# Reshaping a nanobody around a tyrosine of YedF

A tyrosine on a β-strand sits at the centre of the site studied here, offering a binder both an aromatic ring and a hydroxyl. It belongs to the target, the putative sulfur carrier protein YedF of Salmonella typhi. Nothing here was measured: all structures and effects on binding are computed.

Target sequence: MKNIVPDYRLDMVGEPCPYPAVATLEAMPQLKKGEILEVVSDCPQSINNIPLDARNHGYTVLDIQQDGPTIRYLIQK

Starting nanobody: EVKLVESGGGLVQPGGSLRLSCAASGFTYSAKLMGWYRQTPGKQRDLVADIKKIGLTRYGDSVKGRFTISRDNTKNTVYLQMNSLKPEDTAVYYCAASEDYDDDNLYWGQGTQVTVSS

Predicted complex (target, then binder):
Amino acid sequence: MKNIVPDYRLDMVGEPCPYPAVATLEAMPQLKKGEILEVVSDCPQSINNIPLDARNHGYTVLDIQQDGPTIRYLIQK
Amino acid sequence: EVKLVESGGGLVQPGGSLRLSCAASGFTYSAKLMGWYRQTPGKQRDLVADIKKIGLTRYGDSVKGRFTISRDNTKNTVYLQMNSLKPEDTAVYYCAASEDYDDDNLYWGQGTQVTVSS
């Protein structure tokens, strides 16, 4: 597993679904091409919503890691 | 007229903590990007941390895990909580803000001295 260093972090722990996915889509246009966003969420449906939304908008899902209730996403613009 | 006012600097012992604050005024809307840079004599200003309006954060490598940036959009104010301070953190800390999401056109505060020494 490669160590991927994100450029920005979006902390959505404590936010109910679908707000982590909504915030991710709001955040990605604010990044430069090639930058990596780290999104952290503890809403269970985000594992479906965030990767699907990212791929549908042409972003690349580089990694998904789950640590108990917390899910960490790396998404490249 | 954009104005950035820093506070919270001072002298602290190694391992100590400080909290910096910076209030921004004069933006038509709240600043899209706010952050902190620091400068030691003979060096360029280095990014310490920045934060975008919706809460995206970025940290310099030397402070990651020790410093926490936050902002209060209703007060147009950015904060820097500095923990586990080391002598190498000694610098003038500058508040910075921009009307854009990138760091191309920053407004600057006057700076606040942070000194970490026994």
């Amino acid at each position: 597993m490669k160590n991927i260093v994100p450029d920005y972090r979006l902390d959505m722990v404590g936010e109910p679904c679908p707000y982590p996915a909504v915030a991710t889509l709001e955040a990605m246009p604010q990044l430069k091409k090639g930058e990596i966003l780290e999104v952290v969420s503890d809403c269970p449906q985000s594992i479906n919503n965030i990767p699907l939304d990212a791929r549908n908008h042409g972003y690349t899902v580089l990694d998904i890691q789950q640590d108990g209730p917390t899910i960490r996403y790396l998404i490249q613009k | 007229e954009v104005k950035l006012v820093e506070s919270g600097g001072g002298l602290v012992q190694p391992g100590g903590s400080l909290r910096l604050s910076c209030a921004a005024s004069g933006f038509t809307y709240s600043a899209k990007l706010m952050g902190w840079y620091r400068q030691t004599p003979g060096k360029q200003r280095d990014l310490v941390a920045d934060i975008k309006k919706i809460g995206l954060t970025r940290y310099g490598d030397s402070v990651k895990g020790r410093f926490t940036i936050s902002r209060d959009n209703t007060k147009n104010t950015v904060y820097l909580q500095m923990n586990s301070l080391k002598p190498e953190d000694t610098a003038v800390y500058y508040c910075a803000a921009s009307e854009d999401y990138d760091d191309d056109n920053l407004y600057w505060g006057q700076g606040t001295q942070v000194t970490v020494s026994s």

Residues are numbered sequentially along each chain, not by an antibody scheme. In the binder's CDR2, D50, K52, L56 and R58 surround that tyrosine, target Y8, while T57 pairs its backbone with target R9. Binder I54 leans on a target helix at E26 and A27. From CDR3, Y101 meets target Q30 and D102 meets target K32.

Each mutant is built on, and compared with, the best design so far, called the template.

## 1. I54W/L56T/T57M

With I54W/L56T/T57M, computed binding drops steeply. In the template, I54 rests on the target helix and L56 reaches a hydrophobic patch formed by target Y8, L10, A27 and L37. The mutant cannot be placed reliably, so its contacts are unknown. Tryptophan may crowd the helix, but any of the substitutions could be responsible.

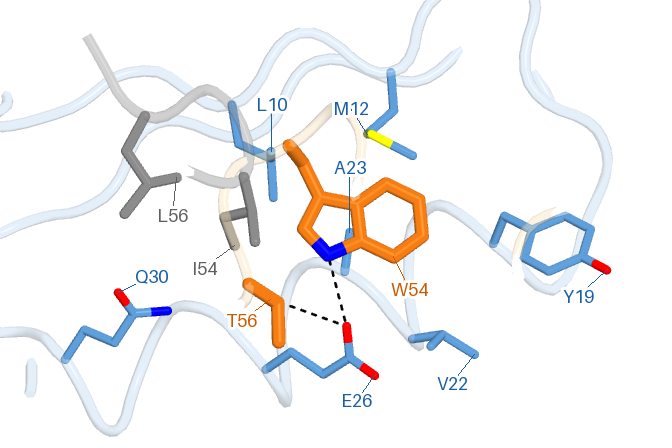
I54W and L56T near target L10, E26 and Q30, with old side chains gray, new ones orange and target residues blue. These views use one predicted model apiece and draw its polar contacts as dashes; a bond that most other predictions lack is treated as absent in the text.

## 2. D50F/L56M/T57V

D50F/L56M/T57V is computed to be highly unfavorable. Binder D50 normally hydrogen-bonds to target Y8, which a phenylalanine side chain cannot do. The other substitutions alter the residues that meet the hydrophobic patch and the backbone of target R9. With no dependable model of the complex, the lost hydrogen bond is only one possible cause.

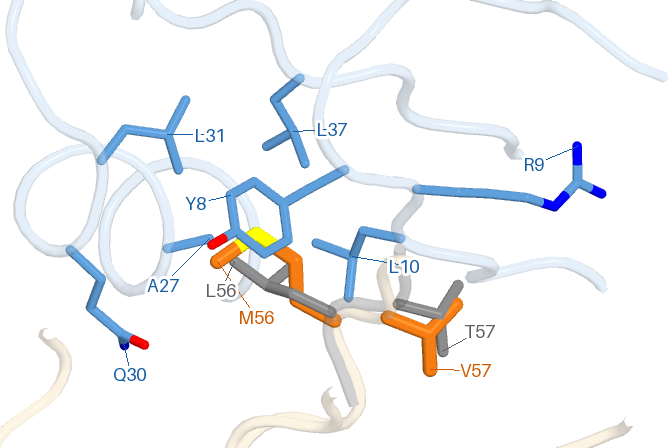
L56M and T57V beside target Y8, R9, L10 and L37.

## 3. K52W/T57I/Y101N

Predicted binding is far weaker for K52W/T57I/Y101N. Binder K52 lies against target Y8 and hydrogen-bonds to the backbone of target Q30, in a space that may not suit a rigid indole. Isoleucine adds bulk at the backbone pairing, and asparagine removes the ring that touched Q30. The bound arrangement is uncertain, so these explanations are tentative.

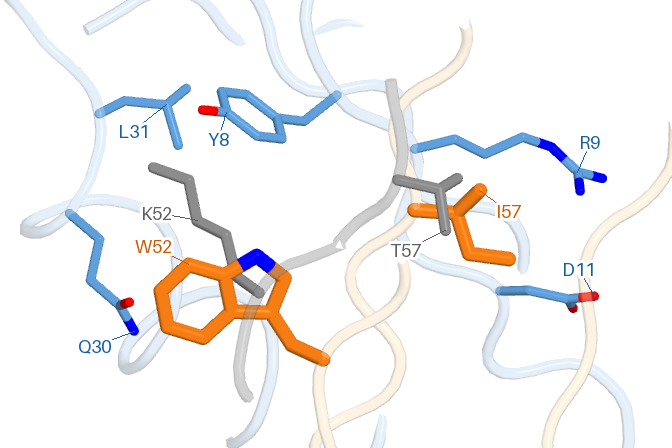
T57I and K52W with target Y8, R9 and Q30.

## 4. K53L/E99D/Y101H

K53L/E99D/Y101H leaves computed binding about level, and the starting design remains the template. Binder positions 53 and 99 make no lasting contact before or after. H101 keeps the packing on target Q30 and adds a hydrogen bond to it, while binder K52 gains packing on Q30 and binder R58 on target D7. Extra contacts evidently need not improve a prediction.

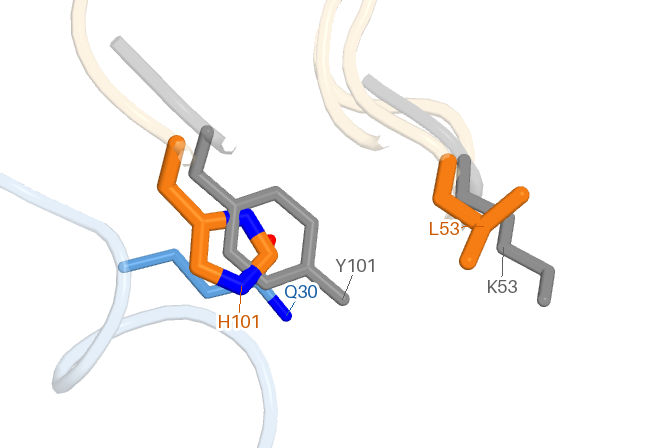
Y101H and K53L around target Q30.

## 5. K53D/Y101H

The predicted effect of K53D/Y101H is positive, and this mutant becomes the template. D53 grazes target Q30, whereas the lysine had no stable contact. H101 lies against Q30 as the tyrosine did, and binder R58 again reaches target D7. Mutant 4 shared the histidine and the D7 contact without benefit, which points tentatively to the aspartate.

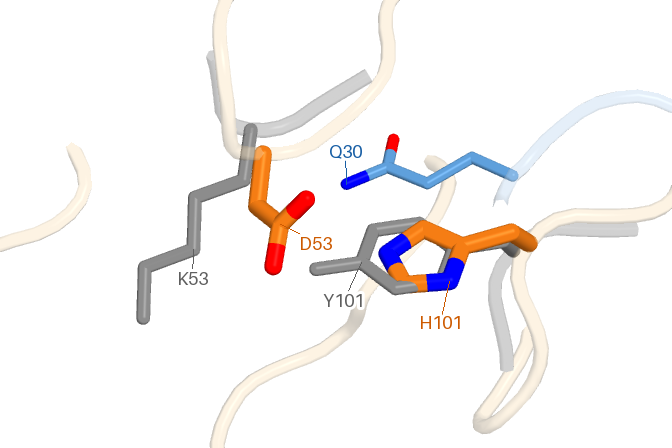
Y101H and K53D around target Q30.

## 6. I54T/T57W/R58L

Computed binding falls sharply with I54T/T57W/R58L. In the template, R58 touches target D7 and Y8 and hydrogen-bonds to Y8, a polar role that leucine cannot fill. The helix contact at binder position 54 and the strand-pairing residue at 57 change too. No trustworthy complex emerges, and the effects cannot be separated.

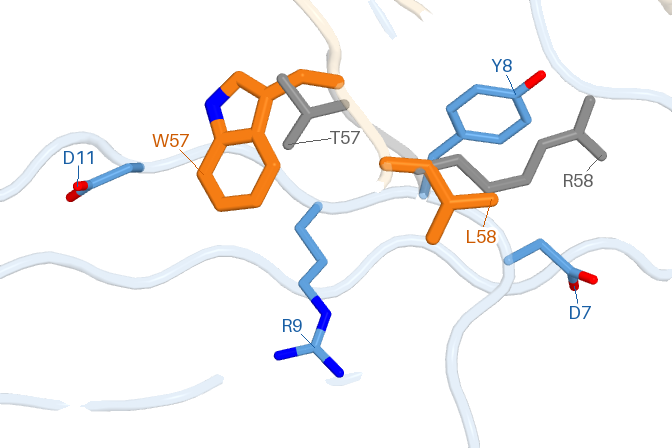
T57W and R58L alongside target D7, Y8, R9 and D11.

## 7. H101Y

H101Y makes little difference to predicted binding, so the template keeps histidine. Either ring rests on target Q30. Binder R58 loses its contact with target D7, and binder D103 and D104 lose salt bridges to target K32, at no evident cost. This mutant differs from the start only by K53D, which supports aspartate as the source of the gain in mutant 5.

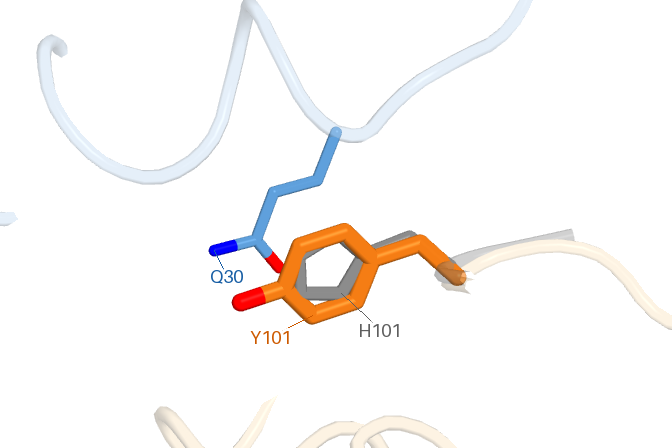
H101Y next to target Q30.

## 8. Y29D/L56A/N105D

Y29D/L56A/N105D is computed to be favorable, and all three substitutions are carried forward. A56 still touches target Y8 but gives up L10, A27 and L37, while binder K52 gains packing on target Q30. Binder positions 29 and 105 have no steady contact in either form.

The contacts do not readily explain the gain. A smaller residue may let CDR2 settle more comfortably, or the added negative charge may help from a distance.

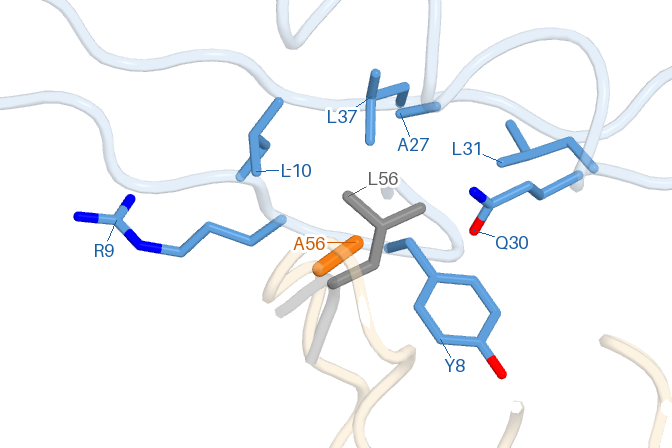
L56A facing target Y8, L10, A27 and L37.

## 9. I54A

Computed binding goes up with I54A, which joins the template. Alanine preserves the packing on target E26 and A27, and its backbone now hydrogen-bonds to target Q30. A methyl group probably lets the loop approach the helix more closely than branched isoleucine does. The gain comes even though binder D103 and D104 lose their salt bridges to target K32.

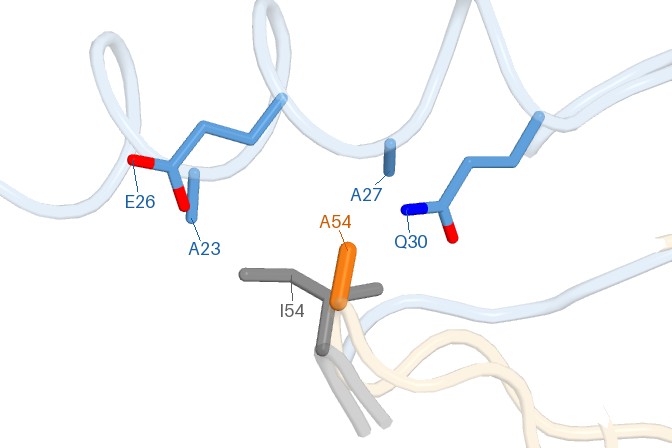
I54A against target A23, E26, A27 and Q30.

## 10. A54L/T57W

For A54L/T57W, the predicted effect is strongly negative. L54 touches target E26 and Q30 but loses A27 and the backbone hydrogen bond to Q30. W57 keeps the backbone pairing with target R9 and lies against that residue, but lacks threonine's additional hydrogen bond to its backbone. Binder K64 also comes near R9, bringing two positive charges together. Bulk at either position may shift the binder, and the returning salt bridges to target K32 do not compensate.

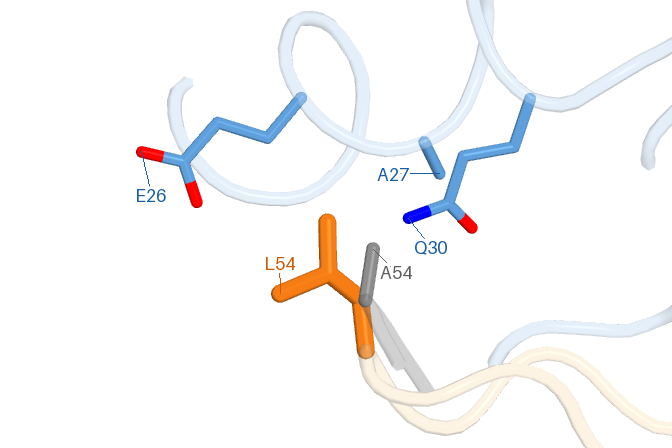
A54L against target E26, A27 and Q30.

## 11. H101Y

On the current template, H101Y is again neutral for computed binding and is not adopted. Both rings pack against target Q30 and hydrogen-bond to it, so they appear interchangeable here. A new salt bridge between binder K52 and target E35 brings no clear advantage.

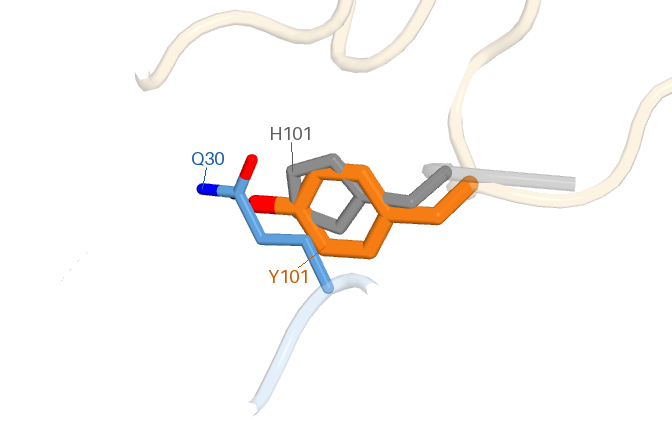
H101Y with target Q30.

## 12. A54I/A56L

A54I/A56L weakens predicted binding, so both alanines stay. L56 regains the whole hydrophobic patch, but hydrogen bonds disappear: those from binder D53 and the backbone at 54 to target Q30, and the additional one from binder T57 to target R9. The larger side chains may hold the loop away from these polar partners. Mutant 9 already shows that isoleucine at 54 carries a cost, so the share due to leucine is unknown.

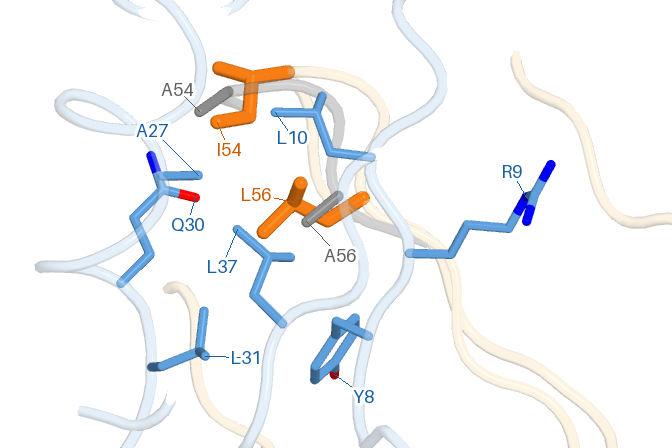
A56L and A54I among target Y8, L10, A27, Q30 and L37.

## 13. K52Y/D103K/D104Q

K52Y/D103K/D104Q is computed to be unfavorable. Y52 reproduces lysine's contacts with target Y8 and Q30, and Q104 only brushes target K32, as the aspartate did. K103, however, puts a positive charge near K32. Binder A54 and H101 also lose their hydrogen bonds to Q30, with H101 bonding to the backbone of target P29 instead. Repulsion and the rearrangement around Q30 are both plausible causes.

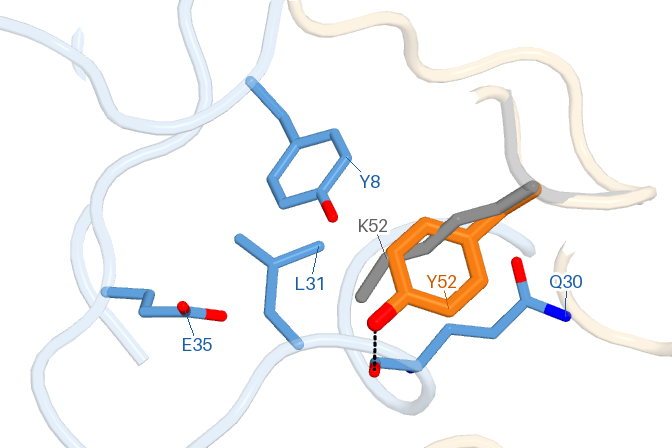
K52Y near target Y8, Q30, L31 and E35.

## 14. K52L

Predicted binding holds roughly steady with K52L, and the template retains lysine. Leucine stays against target Y8 but no longer reaches target Q30. Its neighbours adjust: binder H101 moves its hydrogen bond from Q30 to Y8 and packs there, D53 bonds to Q30 through its backbone instead, and T57 loses its additional bond to target R9. Lysine's charge thus seems dispensable, perhaps because the new contacts offset the losses.

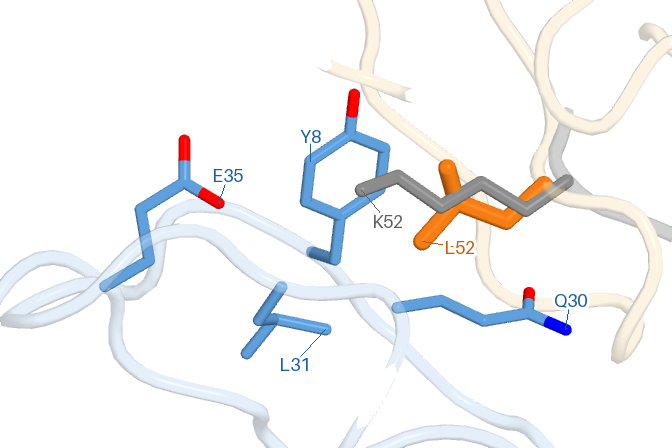
K52L near target Y8, Q30, L31 and E35.

## 15. D50I/H101R/D102Y

D50I/H101R/D102Y sends computed binding far down. The new side chains still touch target Y8, Q30 and K32, respectively, but I50 makes no hydrogen bond to Y8 and R101 makes none to Q30. Binder R58 also gives up its bond to Y8 and forms a salt bridge with target D7. Stripping Y8 of these polar partners is a likely cause, though no substitution is tested alone.

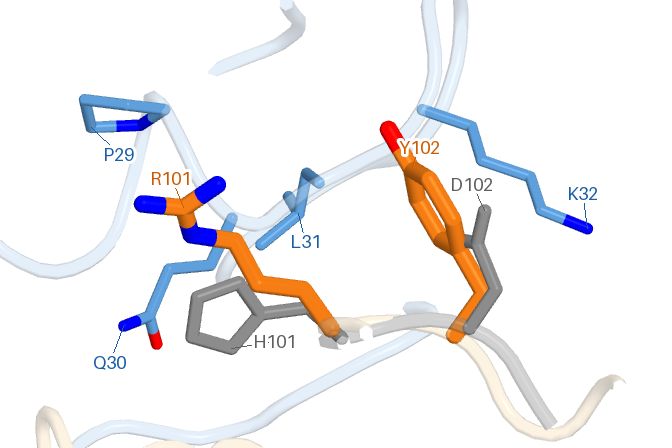
H101R and D102Y beside target P29, Q30, L31 and K32.

## The resulting design and what the predictions favor

The best design overall is mutant 9, which carries Y29D/K53D/I54A/L56A/Y101H/N105D. Its predicted binding is far stronger than that of the start, and its interface is modelled with confidence.

Final sequence: EVKLVESGGGLVQPGGSLRLSCAASGFTDSAKLMGWYRQTPGKQRDLVADIKDAGATRYGDSVKGRFTISRDNTKNTVYLQMNSLKPEDTAVYYCAASEDHDDDDLYWGQGTQVTVSS

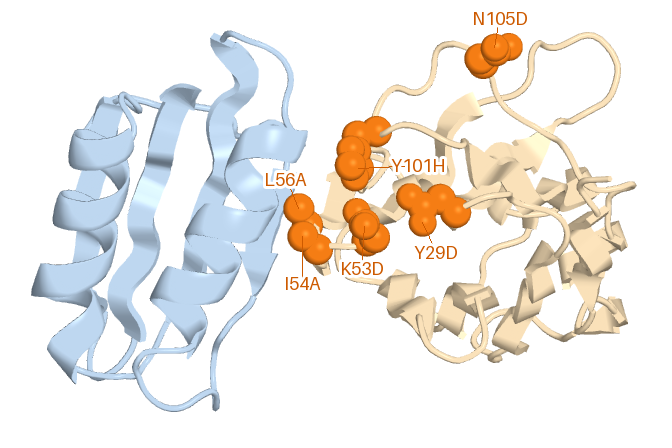
The whole final complex, with the target pale blue, the binder pale orange and side chains that differ from the start as orange spheres.

Along the target strand, the predictions favor hydrogen-bonding partners for Y8, supplied by binder D50 and R58, and a side chain at 52 that can lie against the ring, either lysine or leucine. Binder T57 holds the backbone of target R9. Every mutant that replaces D50, T57 or R58 fares much worse, although each carries other substitutions too.

At the target helix, they favor small or polar residues that reach Q30: aspartate at binder position 53, alanine at 54, and histidine or tyrosine at 101. Alanine at 56 and aspartates at 29 and 105 are supported only as a group.

The predictions argue against bulk at binder position 54 and, less certainly, against bulk at 57 or positive charge near target K32. Filling the hydrophobic patch or adding salt bridges shows no clear benefit. What they favor most is a compact CDR2 that keeps its hydrogen bonds to target Y8, R9 and Q30.